Student: The target is a pyridoxamine 5'-phosphate oxidase family protein from Thermomonosporaceae, or possibly one domain of it: MADDMTGAESGGASERESGGGAPVPEALDEAECLRLISPGGIGRLAYLGRYGPTILPVNYRLHEGTIVFRTAHDSPTDEDLRTGIADADYKVAFEIDELRPETREAWSVLIQGSVRHVESEDERASVRESGVEPWAGGARELYLRIQPTRITGRRIGGKPPAAADR

The starting design is an 83-residue minibinder: EDEDEDEDEEDDPFFSVDYGQQSLLVKLKVMEEKGKISERLLRKAKRLIRRAARFPENMSAESQRRLRRRLRRMYRRLERLDR

Co-folded model of the target and the binder:
Amino acid sequence: MADDMTGAESGGASERESGGGAPVPEALDEAECLRLISPGGIGRLAYLGRYGPTILPVNYRLHEGTIVFRTAHDSPTDEDLRTGIADADYKVAFEIDELRPETREAWSVLIQGSVRHVESEDERASVRESGVEPWAGGARELYLRIQPTRITGRRIGGKPPAAADR
Amino acid sequence: EDEDEDEDEEDDPFFSVDYGQQSLLVKLKVMEEKGKISERLLRKAKRLIRRAARFPENMSAESQRRLRRRLRRMYRRLERLDR
């Protein structure tokens, strides 16, 4: 056993044809997606802004089937997410995931929907009680709420699903 | 402008109503910030965005295709004005 090519990948020790061992991603139904994201935490807001695609980490909570988070008043995010058009809320995506590198297990949830600013004091109080944390602190924080229209999710490294094509 | 409506337009299944609505909205915000859009055109674009936002899920494939083409055409019009 004279394999002395430590730290280098030679042609003789190149990757073997073992492609049949990779786990198949499992599609998650909506109920499982909502369960996975229900603790809240850090998610990623994605939208097409004035300067192109934008992705921002935010602290979020799941509140009454919607994603709630805070942003700074007069921030570029605040300005980009206002439409000024009745009944036309800004389209966004929101992604939450968890990766366990040591076991190569992961799940991700993608929420596609529309975002609006929380305007009424009653709704603001309700959202505040959800426990969403300030992103950076400060008295000028605004509450934003994403109404999901599509929720999809994937899991890798868990138990395989039954059959995907039924 | 009927001449520029579908003359080179092929249906693009990746130019969905949602994509077209959002792209047009972003372009409109940029044009408004630059002062490169007339009030008349601004109102016309806003009405189209609002129509797209009210897009019913049971709209026929033909109506969806027509709405996608209108969104794409307006976007191209704004791009030309922005040049």

Where do they meet?

Tutor: The binder's first two helices lie against the target's E79 to K91, mostly loop, with helix 1 also reaching target L48 and R50. All structures and binding effects here are computed predictions, not measurements.

Student: What happens with Q22F/K29I/E33Q/K46R in the binder?

Tutor: Q22 hydrogen-bonds to target Y90 and K91, and K29 to the backbone of target E79 and R82. E33 forms a salt bridge with target R50, and K46 rests on target I85. The variant ranks worse and has no reliable pose. Lost hydrogen bonds may matter, but no single swap can be blamed.

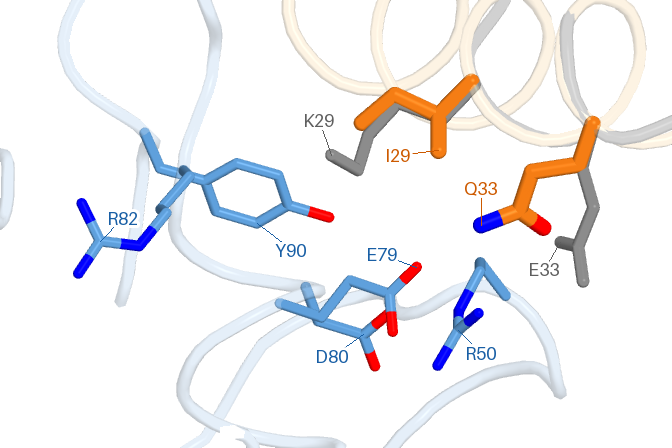
K29I/E33Q overlaid on the earlier pose near target R50, E79 and R82, with old side chains gray, new ones orange and target residues blue. The close-ups each come from a single predicted structure, whose polar contacts are dashed; only those that persist from model to model count as bonds in the text.

Student: What about the binder's own R50, with R50Q?

Tutor: This helix 2 arginine forms a salt bridge with target D87. Predicted binding is improved, making this the running best. Glutamine packs against target I85 and hydrogen-bonds to the A86 backbone, which apparently suits this loop better than a charge pair.

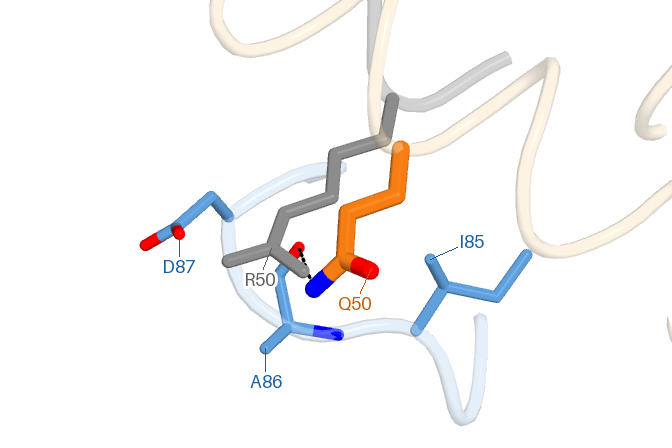
R50Q beside target I85, A86 and D87.

Student: And K29Y?

Tutor: Besides its backbone hydrogen bonds, K29 now packs against target D80 and Y90. The variant ranks far worse, with no dependable placement. A rigid ring probably cannot mimic lysine, whose flexible chain delivers a positive charge to backbone carbonyls.

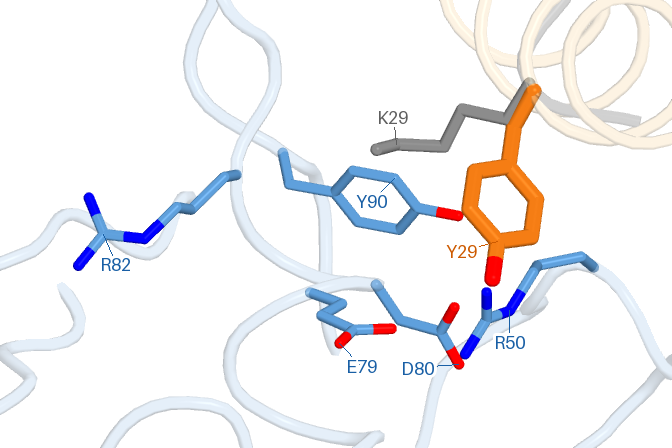
K29Y overlaid on the earlier pose near target E79, D80 and R82.

Student: How does K29L/E33A fare?

Tutor: It replaces that same lysine, plus the glutamate that bonds with target R50 and Y51. It is predicted to destabilize the complex greatly, and the pose becomes uncertain. Neither new side chain can hydrogen-bond, though their effects cannot be separated.

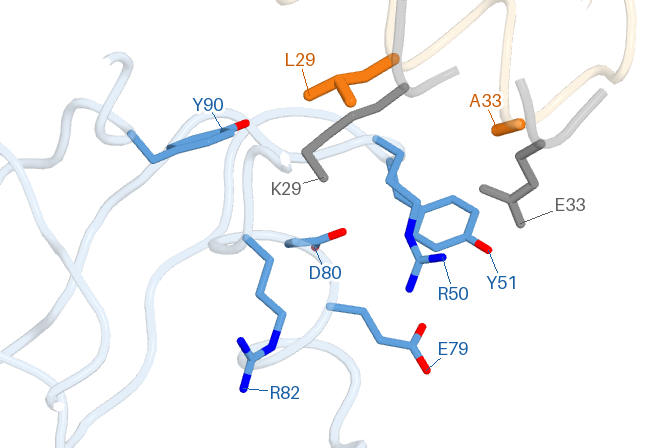
K29L/E33A overlaid on the earlier pose near target R50, Y51, E79 and R82.

Student: What does L25I do?

Tutor: L25, in helix 1, sits against target T83 and Y90. Predicted binding is essentially unchanged, so leucine stays. Isoleucine touches the same residues, as suits a similarly sized hydrophobic side chain.

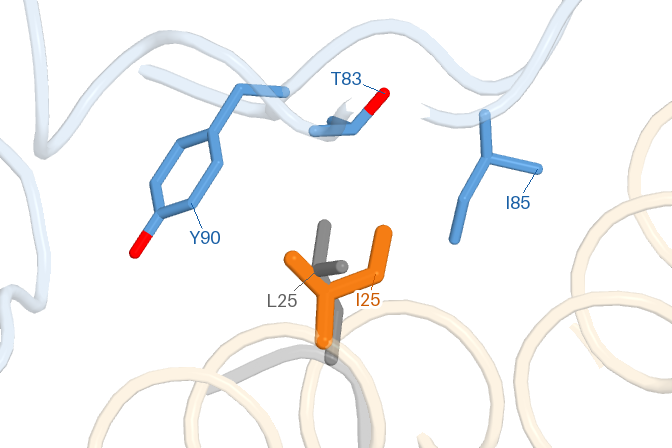
L25I beside target T83, I85 and Y90.

Student: And K29L/K46Q?

Tutor: K29 holds the target backbone at E79 and R82, while K46 leans on target I85 from helix 2. This pair ranks far worse, without a credible pose. Losing K29 is the recurring suspect, although K46Q may contribute.

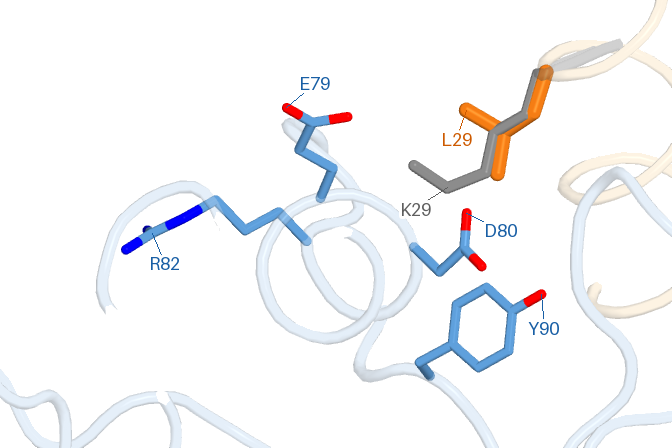
K29L overlaid on the earlier pose near target E79, D80 and R82.

Student: What about A53F?

Tutor: A53, in helix 2, packs against target A88. The swap is expected to reduce affinity, and the binder has no clear placement. The helix probably lies too close to the loop to admit a ring.

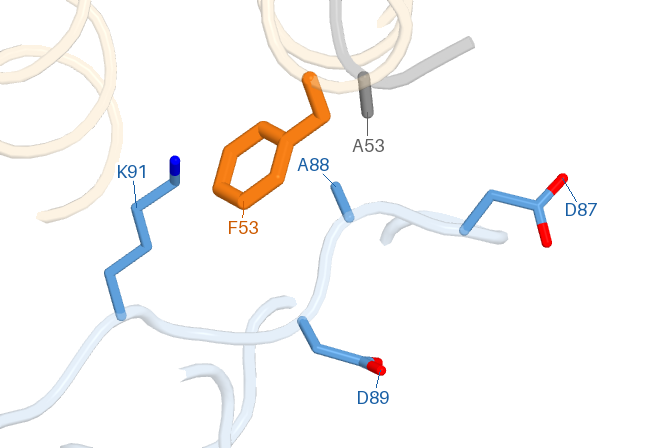
A53F near target D87, A88, D89 and K91.

Student: And V26A?

Tutor: V26, in helix 1, contacts target L48. Alanine ranks worse. It only grazes target L48, G49 and Y90, so it is probably too small, even though binder D18 gains a salt bridge with target K91.

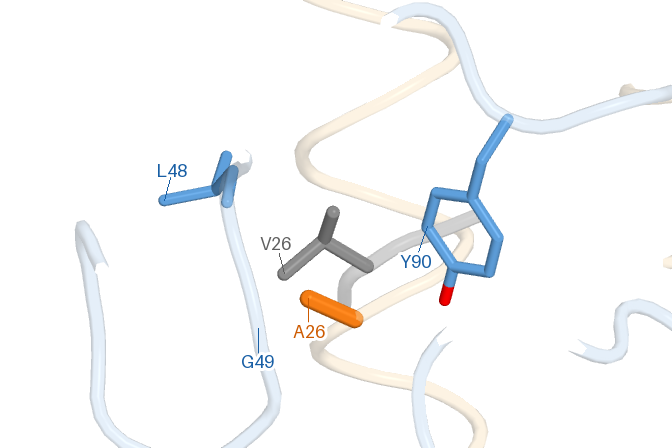
V26A near target L48, G49 and Y90.

Student: What happens with Q50W?

Tutor: Q50 packs on target I85 and bonds to the A86 backbone. Predicted binding is reduced, and the pose is unresolved. Tryptophan is bulky and probably cannot reproduce the amide's hydrogen bond.

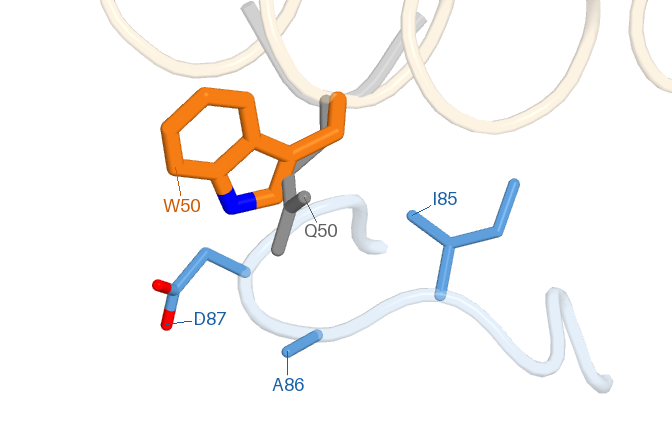
Q50W near target I85, A86 and D87.

Student: And Q21N/K29Q?

Tutor: Q21, in helix 1, brushes target A88, D89 and K91, and K29 has its backbone bonds. The variant ranks worse. N21 makes no lasting contact, while Q29 bonds to the backbone of target D80 and R82, and binder Q50 loses its bond to target A86. A neutral donor may only partly replace lysine, but Q21N could share the blame.

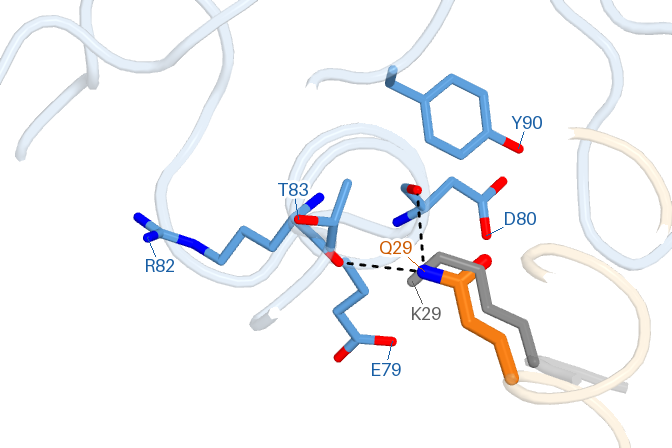
K29Q beside target E79, D80 and R82.

Student: How about Q22E/L25I/V30P/R54V?

Tutor: Q22 bonds to the target's K91 backbone, L25 touches target T83 and Y90, V30 packs on target R50, and R54 pairs with target D87. Predicted binding is sharply reduced, with no trustworthy pose. Proline may disrupt helix 1, though Q22E and the lost salt bridge are also candidates.

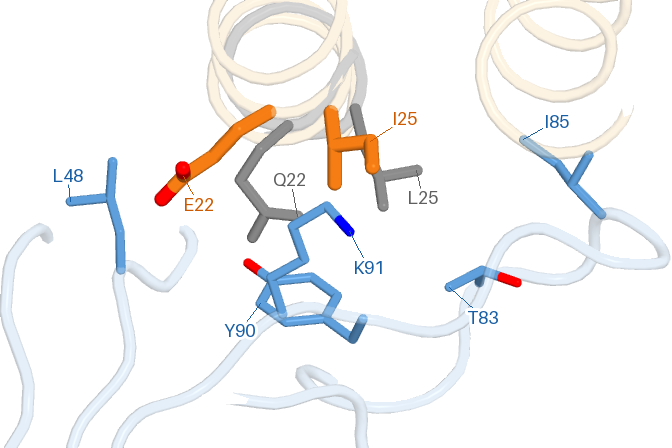
Q22E/L25I overlaid on the earlier pose near target T83, Y90 and K91.

Student: And Q21Y/E33Q?

Tutor: Q21 only skims the target, while E33 bonds with target R50 and Y51. The pair is predicted to stabilize the complex and becomes the running best. Y21 packs against target A88 and K91 and hydrogen-bonds to the D89 backbone. Q33 hydrogen-bonds to target R50 and Y51 without a charge. Tyrosine's added reach is a plausible cause, but neither swap appears alone.

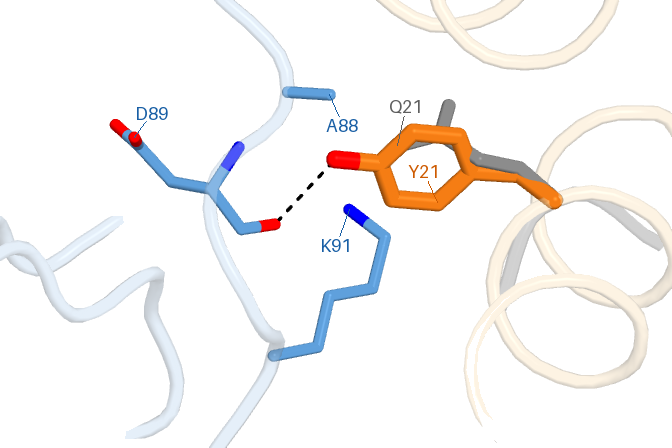
Q21Y beside target A88, D89 and K91.

Student: What does Q22N/V26T/V30E/R65A do?

Tutor: Q22 contacts target Y90 and K91, V26 target L48, and V30 target R50. R65, in helix 3, has no stable contact. The variant ranks better, and all four swaps carry forward. N22 keeps glutamine's contacts, T26 hydrogen-bonds to target Y90, and neither E30 nor A65 steadily touches the target. Threonine adds a hydroxyl to valine's shape, which may help, but the credit cannot be divided.

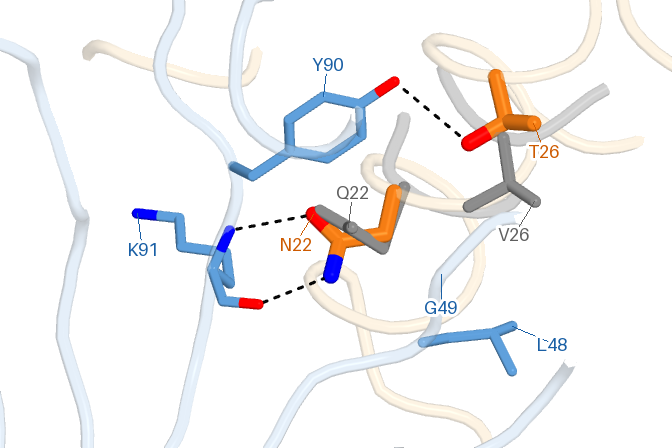
Q22N/V26T near target L48, Y90 and K91.

Student: And L25I on this background?

Tutor: L25 still lies against target T83 and Y90. Here the swap is expected to enhance affinity, giving a new running best. Isoleucine keeps those partners, and binder K29 now packs on target T83. Since the same swap is neutral earlier, its benefit probably depends on the changed neighbours.

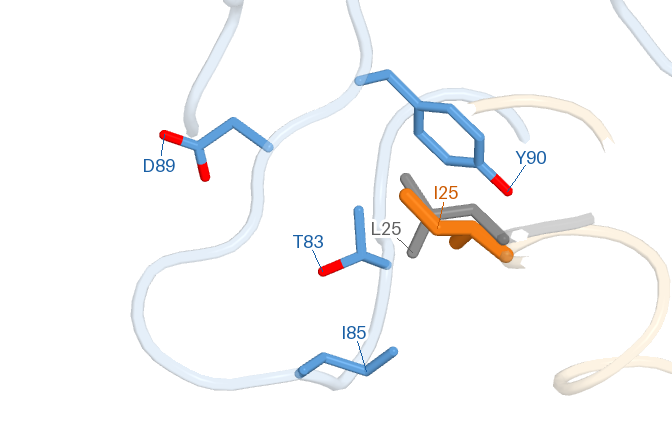
L25I beside target T83, I85, D89 and Y90.

Student: What about F14Y/E57D?

Tutor: Both sit in binder loops. F14 has no persistent contact, and E57 grazes target T149 and R150. The variant ranks about the same and is not kept. Y14 makes no steady contact and D57 only brushes target T149, so both seem peripheral.

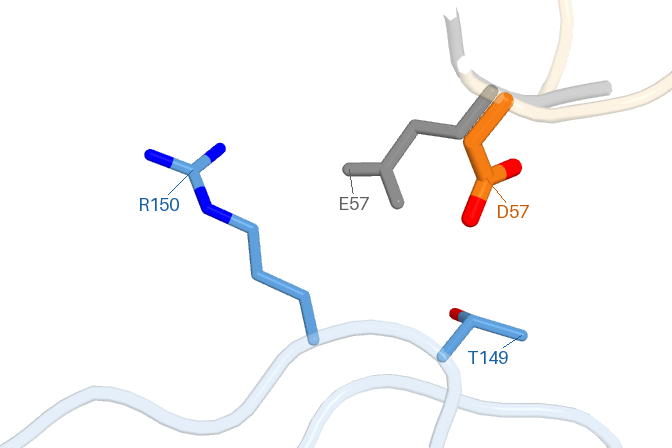
E57D near target T149 and R150.

Student: And A61S?

Tutor: A61, in helix 3, has no steady target contact. Predicted binding is about unchanged, and alanine stays. Serine finds no partner either, presumably being too far away.

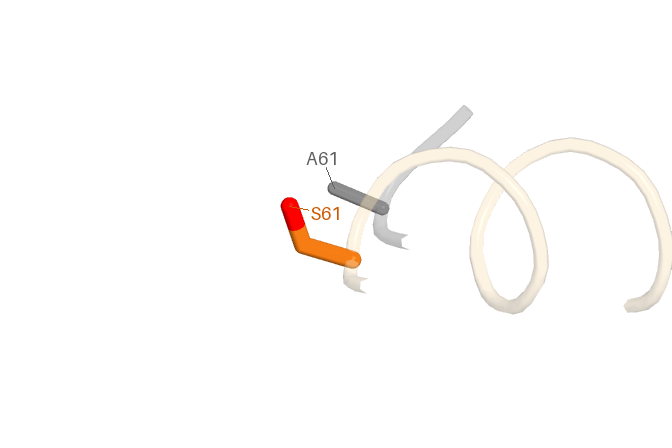
A61S, with no target residue close enough to be drawn.

Student: What happens with I49F?

Tutor: I49, in helix 2, packs against target I85. The variant ranks far worse. The binder shifts, and F49 lands on target A88. Despite new contacts elsewhere, Q50 loses target I85 and A86, and A53 loses target A88. The ring seems too large for the original fit.

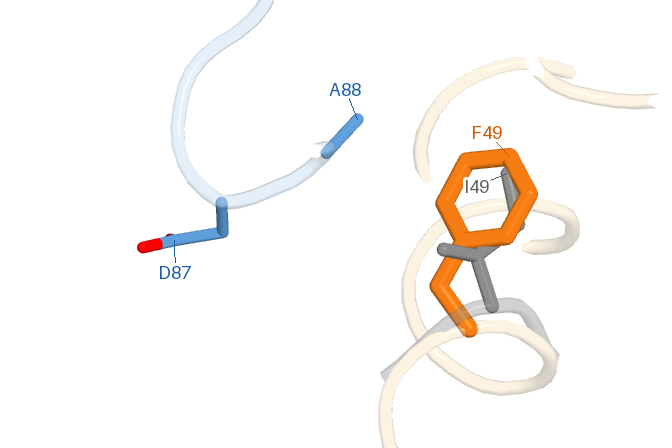
I49F near target D87 and A88, with the old binder overlaid on the new pose.

Student: Which design is best overall?

Tutor: The one carrying Q21Y/Q22N/L25I/V26T/V30E/E33Q/R50Q/R65A, which ranks far better than the start and has a confidently predicted interface: EDEDEDEDEEDDPFFSVDYGYNSLITKLKEMEQKGKISERLLRKAKRLIQRAARFPENMSAESQARLRRRLRRMYRRLERLDR

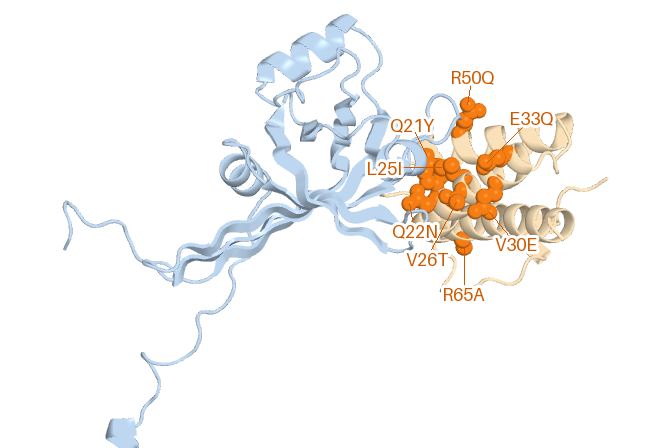
The final complex, with the target pale blue, the binder pale orange and side chains that differ from the start as orange spheres.

Student: So what does this target want from a binder?

Tutor: The predictions favor hydrogen bonds to its exposed backbone, supported by close packing. On helix 1, that means lysine at 29 for target E79 and R82, an amide at 22 for target K91, and isoleucine at 25 against target T83 and Y90. Tyrosine at 21 for target D89 and threonine at 26 for target Y90 also feature, though each arrives with other swaps.

On helix 2, they favor isoleucine at 49 and glutamine at 50 around target I85 and A86, with K46 alongside and a small alanine at 53 against target A88. They disfavor replacing K29, shrinking 26 to alanine, putting aromatic rings at 49, 50 or 53, and probably proline within helix 1.